Engineer: We are working on 3-oxoacyl-[acyl-carrier-protein] reductase from Moniliophthora roreri, perhaps only one domain of it. Target sequence: MSESGIALVTGAGQGIGRAIAIQLARDGFDVALNDIPLNSDKLNAVCEEVKSIGRKSAMFLGDVSAEEDVKAMVEGVVKEWGELNVMVANAGIAKYAPITESTPPTLPLFYLPRR
The binder is a nanobody of 118 residues. Starting sequence: QVQLQESGGGLVQAGGSLRLSCAASGYISSIYLVGWYRQAPGKEREFVAAITTIGRTYYADSVKGRFTISRDNAKNTVYLQMNSLKPEDTAVYYCAAYVYSPEKPSYWGQGTQVTVSS

A model of the two together, with the target as the first chain:
């Protein structure tokens, strides 16, 4: 369904994370958006902005400082979206996500943040 | 596909306590987080507290130490224990459930009124 794949951006409710999420949407990614629950309203606004560009988006609330929370979030995105090609970490650490058989190659992950 | 029913609101004196409940039904296995939000007249809705399926909790600074969120998995119910209530806690309190769906990521209850008299 996505033209470029599926991206997950952490810390996406504001600042650099928001800017990256919007640019990925313009580049043809469907964009999963993560932030902590305190920022849920800001994150929802970014989610609607990605949708207004014409891409799919959804909110995934949680703190990415704990490995177990990151793992649960990635598993949830893959289960509901079918794959995850790019993960962008707000704290400047990226990691590569696996490619499913039904989707294009993964772009490099840049950061996996600690908050 | 998820239905939420809040209960437990009411009128209470400052310094008092209330416990709100959020009972979930429907496709509840897809829920990864339940949160409480509140909206006072003329103000924007604000986050209060949330709990994940793995038990991690989150609180707004304004309620830390006074409010406690918990869940009873057997009853599919999330509770918000509100102690040391202040007049500024007066609001409609909403329960929200979040799922990993790109089509509909959240479900909301109709709200329950909490009024704290001074």
């Amino acid at each position: 369904m996505s033209e470029s794949g599926i991206a997950l951006v952490t810390g996406a409710g504001q600042g650099i994370g928001r800017a990256i999420a919007i640019q990925l949407a313009r580049d043809g990614f469907d964009v999963a958006l993560n932030d902590i629950p305190l920022n849920s309203d800001k994150l929802n606004a970014v989610c609607e902005e990605v949708k207004s560009i014409g891409r799919k988006s959804a909110m995934f609330l949680g703190d990415v400082s704990a490995e177990e929370d990151v793992k649960a979030m990635v598993e949830g995105v893959v289960k509901e979206w079918g794959e995850l090609n790019v993960m962008v970490a707000n704290a400047g650490i990226a990691k590569y996500a696996p490619i499913t058989e039904s989707t294009p190659p993964t772009l490099p992950l840049f950061y996996l943040p600690r908050r | 596909q998820v239905q939420l029913q809040e209960s437990g609101g009411g009128l209470v004196q400052a310094g008092g306590s209330l416990r709100l409940s959020c009972a979930a039904s429907g496709y509840i296995s897809s829920i990864y987080l339940v949160g409480w939000y509140r909206q006072a007249p003329g103000k924007e809705r604000e986050f209060v507290a949330a709990i994940t399926t793995i038990g991690r909790t989150y609180y707004a600074d304004s309620v830390k130490g006074r409010f406690t969120i918990s869940r009873d998995n057997a009853k599919n119910t999330v509770y918000l224990q509100m102690n040391s209530l202040k007049p500024e806690d007066t609001a409609v309190y909403y329960c929200a459930a979040y799922v990993y769906s790109p089509e509909k990521p959240s479900y909301w209850g109709q709200g329950t009124q909490v009024t704290v008299s001074s």
Where does it sit, and what holds it there?

Analyst: Residues are numbered sequentially along each chain. The structures and the verdicts on binding are all computed, and no experiment stands behind them. In the model, the binder covers a target patch with a greasy center, P37, L38, M59, F60 and L61, ringed by acids such as D41, D63, D69 and E80. From CDR1, Y32 packs on F60 and L61 and its side chain H-bonds to the backbone of M59 and L61, while L33 packs on L61. From CDR2, A50 touches P37, R56 forms a salt bridge with D69, and Y58 packs on P37 and D63 and H-bonds to the backbone of D63. From CDR3, Y98 lies on M59 and L61, Y100 on F60, G76 and E80, and P102 on W81. The framework adds Y37 at S40, R45 paired with D41, and F47 on P37 and L38.

Engineer: The first step is L33N+R56K+P102F. It changes the leucine on L61, the arginine paired with D69 and the proline on W81. Up, down, or flat for predicted binding?

Analyst: Down, and by a lot, in the prediction. The model finds no reliable placement for this variant, so there are no new contacts to read. N33 puts a polar group where leucine met a greasy surface, which may hurt, but the three swaps can't be separated. The starting design stays the best design so far.

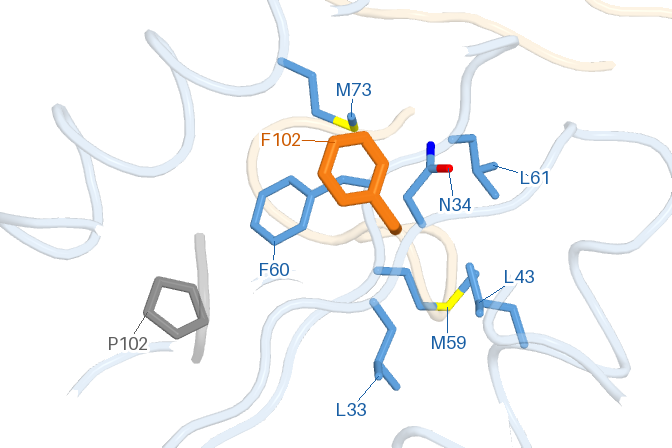
P102F laid onto the earlier design's pose, with the old side chain in gray, the new one in orange and target residues L33, N34, L43, M59, F60, L61 and M73 in blue. Each close-up shows one of several predicted models, with close polar atoms joined by dashes; some don't hold up in repeat predictions, and the text doesn't count them.

Engineer: Next is Y32H+Y98Q+P102S. Y32 and Y98 both lie against M59 and L61, with Y32 also on F60, and P102 is on W81. True or false: the binder is no longer predicted to bind as well as the best design so far?

Analyst: True; it is predicted to bind far less well, and the best design so far is kept. Again the complex has no dependable pose. That leaves the drop unexplained by contacts, and shared among three swaps.

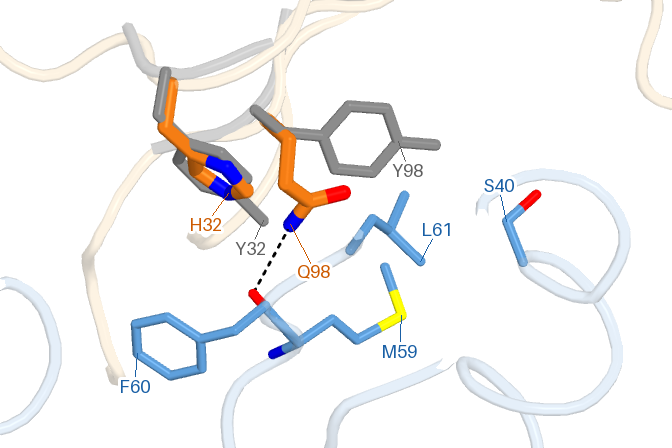
Y32H and Y98Q, with target residues S40, M59, F60 and L61.

Engineer: I'd welcome your opinion on L33I+Y98M+P102N. L33 packs on L61, Y98 on M59 and L61, P102 on W81. Is predicted affinity pushed up or down?

Analyst: Down, plainly though not drastically, by the prediction. I33 now leans on P37 instead of L61, M98 keeps L61 but lets go of M59, and N102 stays on W81. R56 also stops packing on D69. The thinner greasy contact around M59 and L61 is a likely cause, though no single swap can be blamed. Nothing is carried forward.

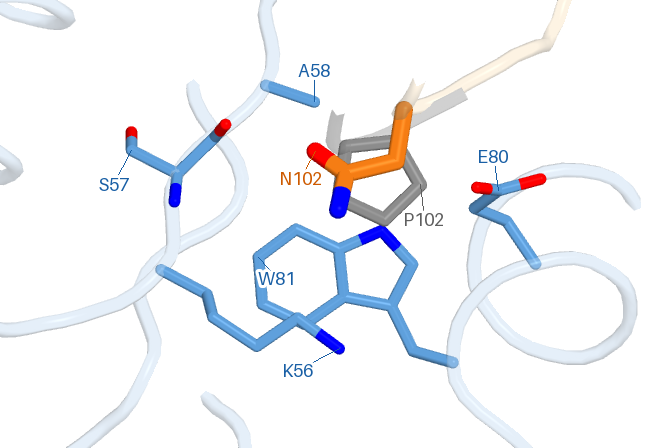
P102N, with target residues K56, S57, A58, E80 and W81.

Engineer: Explain what Y58S+Y98I does to predicted binding. Y58 packs on P37 and D63 and H-bonds to the backbone of D63; Y98 covers M59 and L61.

Analyst: It impairs it severely, as modelled, and no trustworthy pose comes out. Serine is probably too small to replace tyrosine's packing on P37, but Y98I came along, so the fault may be shared. The best design so far is unchanged.

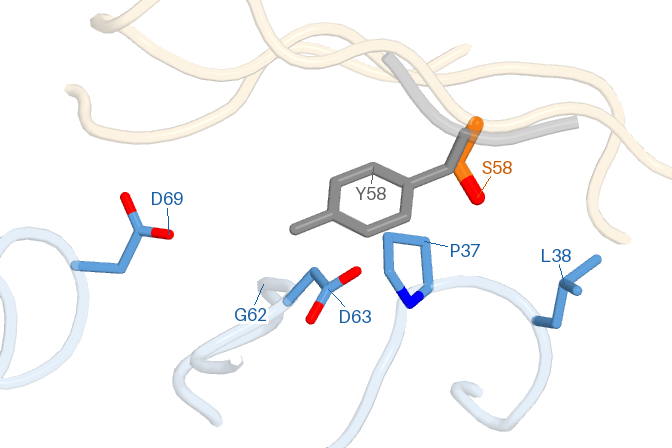
Y58S, with target residues P37, L38, G62, D63 and D69.

Engineer: Now L33I+A50M+P102Y. That touches the leucine on L61, the small CDR2 alanine against P37, and the proline on W81. Up, down, or flat?

Analyst: Down again in the prediction, and steeply, with the binder's position left unresolved. Methionine is much bulkier than alanine and may crowd the space by P37. That is only an inference, since three swaps arrive together. The best design so far holds.

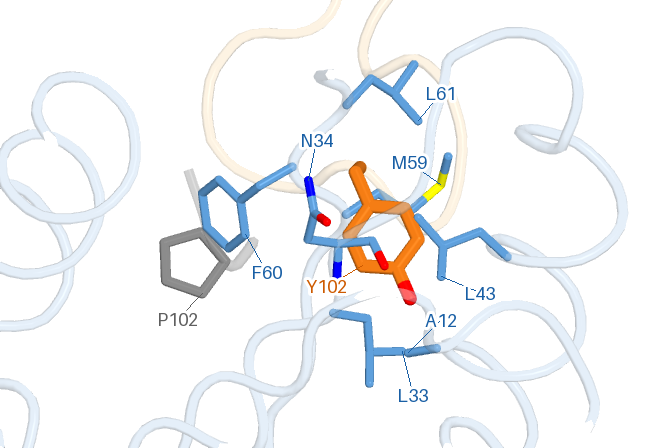
P102Y laid onto the earlier design's pose, with target residues A12, L33, N34, L43, M59, F60 and L61.

Engineer: R56P+Y58F stays within CDR2. R56 has its salt bridge with D69, and Y58 its packing on P37 and D63 plus the H-bond to the backbone of D63. True or false: it is no longer predicted to bind as well?

Analyst: True; predicted binding is far weaker, and the model can't settle on a pose. Proline has no charge to offer D69, and phenylalanine lacks the hydroxyl that lets tyrosine H-bond. Either loss could matter, and this step doesn't say which. Neither swap is kept.

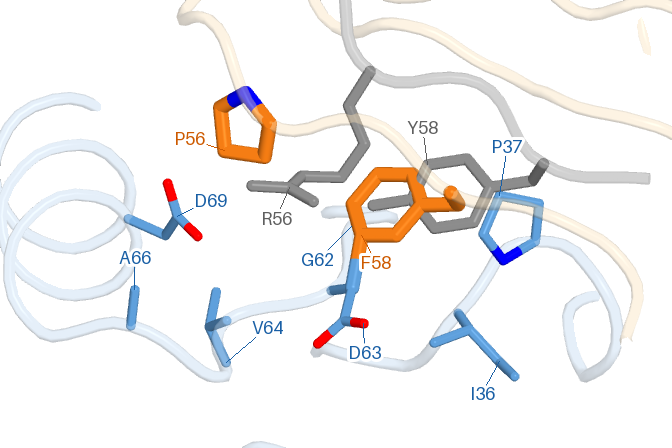
Y58F and R56P, with target residues I36, P37, G62, D63, V64, A66 and D69.

Engineer: I54R+P105N works at the fringes: I54 in CDR2 only just reaches D69, and P105 in CDR3 only just reaches M59. Do you think predicted affinity goes up or down?

Analyst: Up, by a clear step, according to the prediction. R54 now packs on E68, and N105 packs on A58 while its side chain H-bonds to the backbone of M59. Elsewhere, R56 adds a salt bridge with D63, though it no longer packs on D69, and P102 adds contact with E80. Putting positive charge and a polar side chain near partners that suit them probably helps, but the two swaps aren't separated. Both are carried forward in the new best design so far.

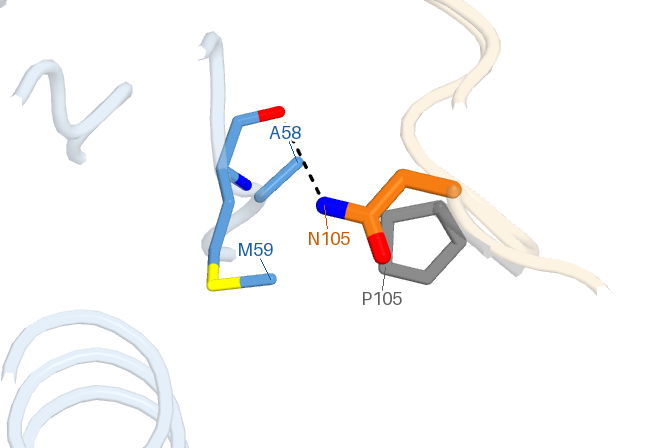
P105N, with target residues A58 and M59.

Engineer: From there, explain what R56G+Y58R+S101T does. R56 bridges D63 and D69, Y58 packs on P37 and D63, and S101 sits loosely near A58 and E80.

Analyst: It damages predicted binding badly. R58 does form a salt bridge with D63, but it gives up P37, and G56 has no lasting contact at all. T101 sits much as S101 did, and Y37 loses S40. One charge pair gained for two lost is a plausible reason, with the swaps still entangled. The best design so far remains.

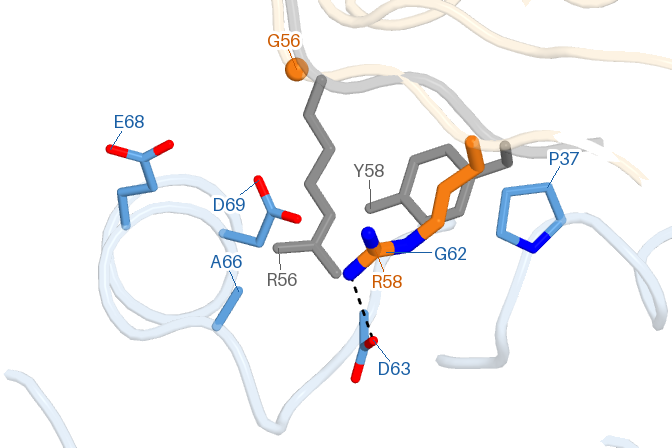
Y58R and R56G, with target residues P37, G62, D63, A66, E68 and D69.

Engineer: P102F+N105V, both in CDR3. P102 packs on E80 and W81; N105 packs on A58 and H-bonds to the backbone of M59. Up, down, or flat?

Analyst: Flat, as predicted. F102 spreads over D30, K56, S57 and W81, and its own backbone H-bonds to K51. V105 keeps A58 and packs on M59, but its side chain can't H-bond. Y37 loses S40 and Y100 loses M73. The wider contact of the large ring may offset those losses. With no gain, neither swap is adopted.

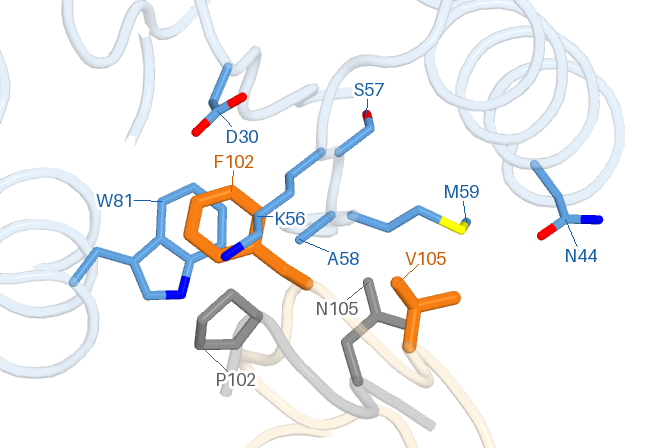
P102F and N105V, with target residues D30, N44, K56, S57, A58, M59 and W81.

Engineer: Y98F+N105L, then. Y98 packs on M59 and L61, and N105 has the same contacts as before. True or false: predicted binding falls below the best design so far?

Analyst: True, and it falls a long way in the prediction. Yet F98 still covers M59 and L61, and L105 still packs on A58 and M59. The visible loss is the H-bond from N105, which V105 also gave up in a step that came out flat. The contacts therefore don't explain the size of the drop. The best design so far stands.

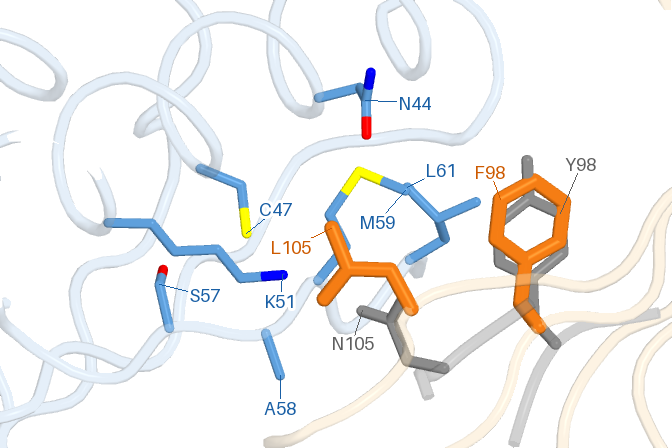
N105L and Y98F, with target residues N44, C47, K51, S57, A58, M59 and L61.

Engineer: T52M+Y100T next. T52 in CDR2 has no steady contact, while Y100 in CDR3 spreads over F60, M73, G76 and E80. Which way does your opinion lean on predicted affinity?

Analyst: Up, clearly, in the model's ranking. That sits oddly with the contacts: T100 keeps only E80, and M52 merely comes near L61. L33 gains P37, while Y37 loses S40 and P102 loses E80. Trading a bulky ring for a small side chain may ease crowding, but the contacts don't show it. Both swaps join the best design so far.

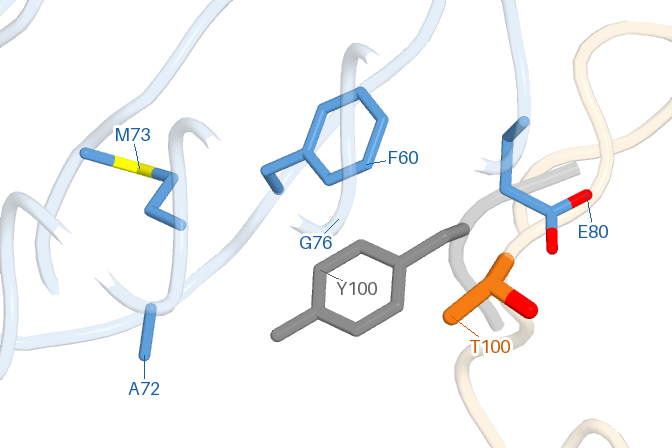
Y100T, with target residues F60, A72, M73, G76 and E80.

Engineer: Explain the effect of Y32L+M52A. Y32 packs on F60 and L61 and H-bonds to the backbone of M59 and L61; M52 is just within reach of L61.

Analyst: Predicted binding is heavily impaired. L32 keeps only F60, and A52 reaches nothing steadily, though Y98 picks up M59. Leucine's side chain can't H-bond, so the lost H-bonds are a reasonable suspect, with M52A as a possible accomplice. Y32 and M52 stay.

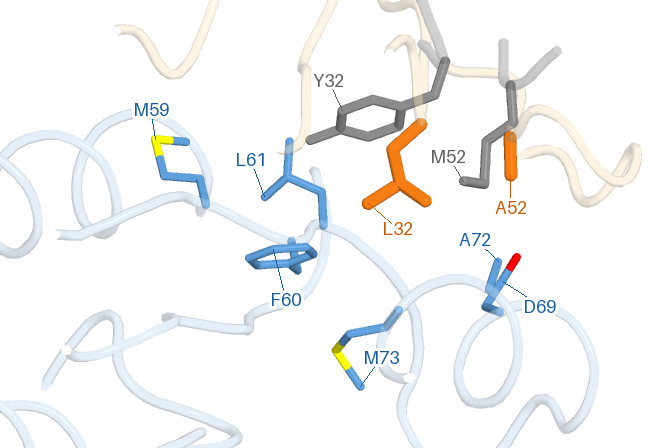
Y32L and M52A, with target residues M59, F60, L61, D69, A72 and M73.

Engineer: Y32N+Y59L+Y98R replaces three tyrosines. Y32 is as you just described, Y59 in CDR2 only grazes L38, and Y98 now packs on L61 alone. Up, down, or flat?

Analyst: Up, plainly, by the prediction. N32 still packs on F60 and L61 and H-bonds to the backbone of L61. R98 keeps L61 and adds a salt bridge with D41, while L59 has no steady contact. Around them, S30 H-bonds to E80, the backbone of P102 H-bonds to K51, and N105 trades A58 and the backbone of M59 for an H-bond to N44. The new charge pair at D41 is a likely contributor, though the swaps came as a set. All three are carried forward.

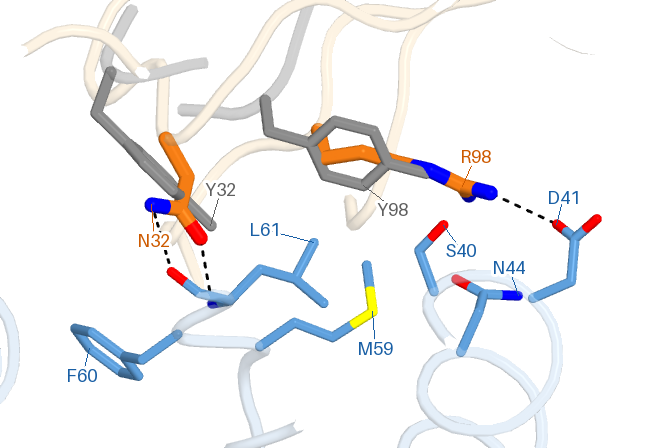
Y32N and Y98R, with target residues S40, D41, N44, M59, F60 and L61.

Engineer: Now N32L+R98S+N105Y. N32 and R98 have the contacts you just gave, and N105 H-bonds to N44, E48 and K51 and packs on M59. True or false: it is no longer predicted to bind as well?

Analyst: True; the predicted loss is large, and the pose can't be trusted. Serine has no charge for D41 and leucine no H-bonding group, so either could contribute, as could the bulky Y105. The best design so far is untouched.

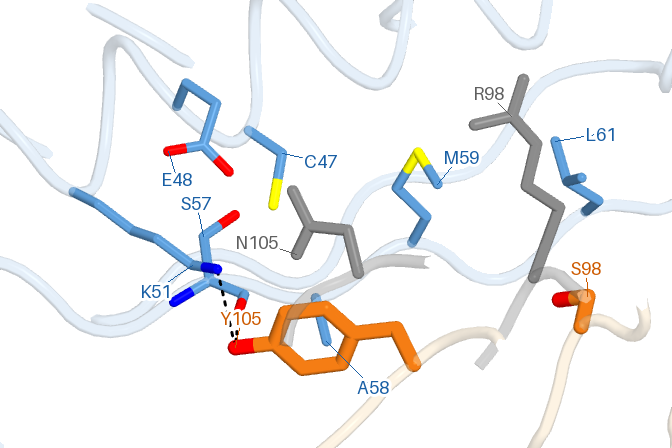
N105Y and R98S, with target residues C47, E48, K51, S57, A58, M59 and L61.

Engineer: N32Y+R98F+T100Y puts aromatic rings at all three positions. N32 holds F60 and L61, R98 holds D41 and L61, and T100 packs on F60. Does that push predicted affinity up or down?

Analyst: Down, strongly, as computed. Y32 matches N32's contacts, and Y100 regains F60, M73, G76 and E80, with its backbone H-bonding to W81. A50 also touches P37. But F98 keeps only L61, and the H-bonds of S30 to E80, P102 to K51 and N105 to N44 disappear. Losing the charge pair with D41 probably costs more than the added packing returns. None of the swaps is kept.

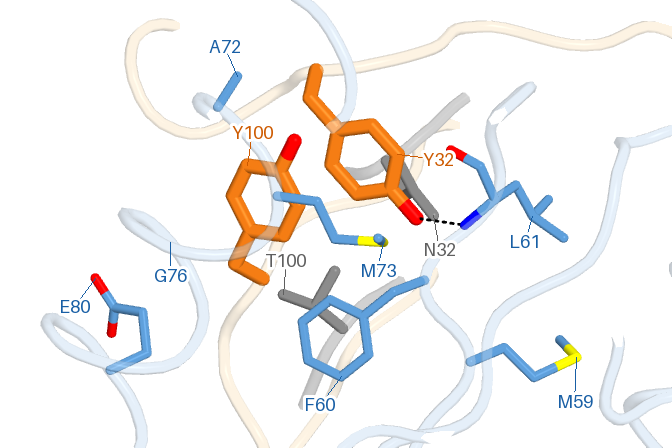
T100Y and N32Y, with target residues M59, F60, L61, A72, M73, G76 and E80.

Engineer: Explain what T100Y+E103D does. T100 packs on F60, and E103, also in CDR3, is only loosely near K51.

Analyst: It sharply weakens predicted binding. Y100 makes the same broad contacts as in the previous step, and D103 forms a salt bridge with K56. S30 and P102 pack on E80, and M52 on G62. Against that, R45 and R98 both lose D41, and L33 loses P37. The lost charge pairs at D41 are the likeliest reason, whichever swap causes them. T100 and E103 remain.

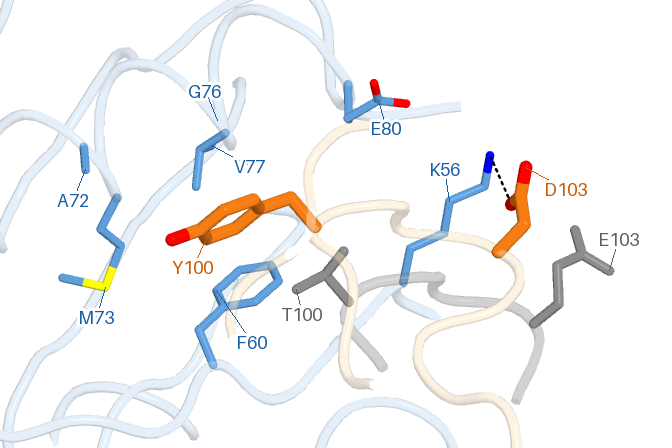
T100Y and E103D, with target residues K56, F60, A72, M73, G76, V77 and E80.

Engineer: And R98F+T100Y, without the change at 32? R98 pairs with D41 and packs on L61; T100 is on F60. Up, down, or flat?

Analyst: Down, and far down, in the prediction. F98 packs on M59 and L61, and Y100 makes its usual broad contacts. S30 gains E80, Y37 gains S40 and M52 gains G62. The salt bridge from 98 is gone, as are the H-bonds of P102 to K51 and of N105 to N44 and E48. Added packing again seems a poor substitute for charge and polar contacts. The best design so far is retained.

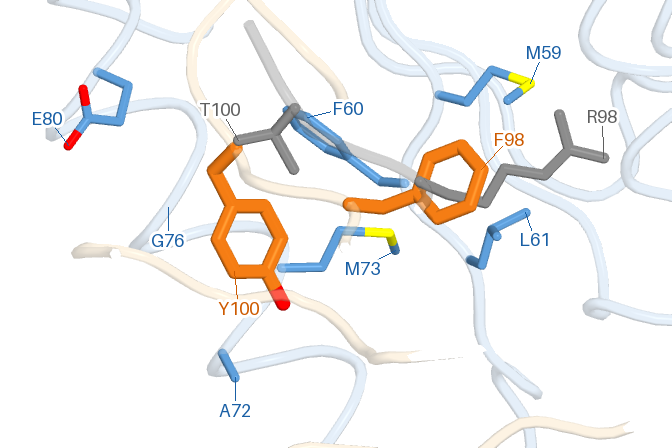
T100Y and R98F, with target residues M59, F60, L61, A72, M73, G76 and E80.

Engineer: N32L+R56N+T100S: N32 is on F60 and L61 with its H-bond to the backbone of L61, R56 bridges D63 and D69, and T100 packs on F60. True or false: predicted binding drops below the best design so far?

Analyst: True, by a wide margin in the prediction, and no firm pose emerges. N56 is neutral and can't pair with D63 and D69, and L32 can't H-bond. Both are plausible causes, while the part played by T100S is unclear. The best design so far doesn't change.

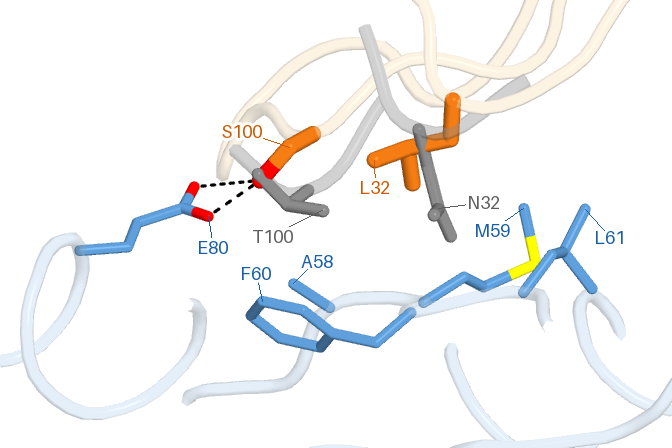
T100S and N32L, with target residues A58, M59, F60, L61 and E80.

Engineer: So which design comes out on top?

Analyst: The one that combines I54R+P105N, T52M+Y100T and Y32N+Y59L+Y98R. It is predicted to bind far better than the start, with a confidently modelled interface. Overall best sequence: QVQLQESGGGLVQAGGSLRLSCAASGYISSINLVGWYRQAPGKEREFVAAIMTRGRTYLADSVKGRFTISRDNAKNTVYLQMNSLKPEDTAVYYCAARVTSPEKNSYWGQGTQVTVSS

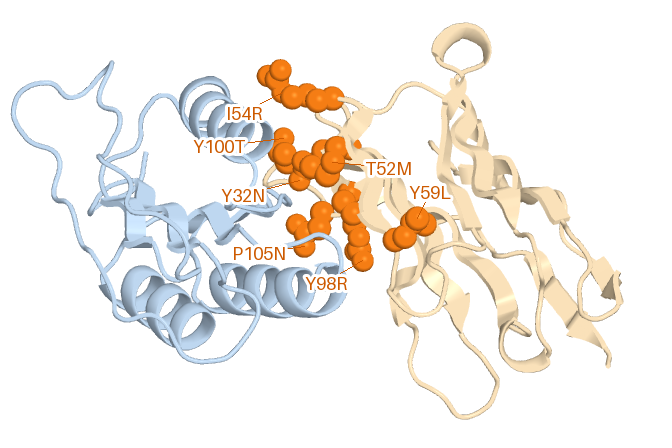
The whole final complex, with the target in pale blue, the binder in pale orange and the side chains that differ from the start as orange spheres.

Engineer: What does this target want from a binder?

Analyst: The predictions favor positive charge facing its acids. R56 serves D63 and D69, and lysine, proline, glycine and asparagine there all sit in variants that fall far behind. R98 joins R45 at D41, and replacing R98 with serine or phenylalanine goes with large drops.

They also favor keeping Y58, which combines packing on P37 with an H-bond to the backbone of D63; serine, phenylalanine and arginine all appear in failures. At 32, a side chain that packs on F60 and L61 and H-bonds to the backbone there looks best. Asparagine and tyrosine both manage it, while leucine fails each time. L33 suits the greasy surface of P37 and L61, and neither asparagine nor isoleucine improves on it.

In CDR3, small T100 is favored over tyrosine, whose return accompanies a large drop each time despite its wider contacts. N105 does well with polar neighbors N44, E48 and K51; valine there is tolerated once, alongside P102F, while leucine and tyrosine appear in large drops. No swap at P102 brings a gain.

So the things to avoid are neutral side chains opposite the acids, leucine at 32, and bulk at 100 added just for contact. Most swaps were tried in company, so these are leanings, not isolated effects, and only an experiment can show whether the design binds.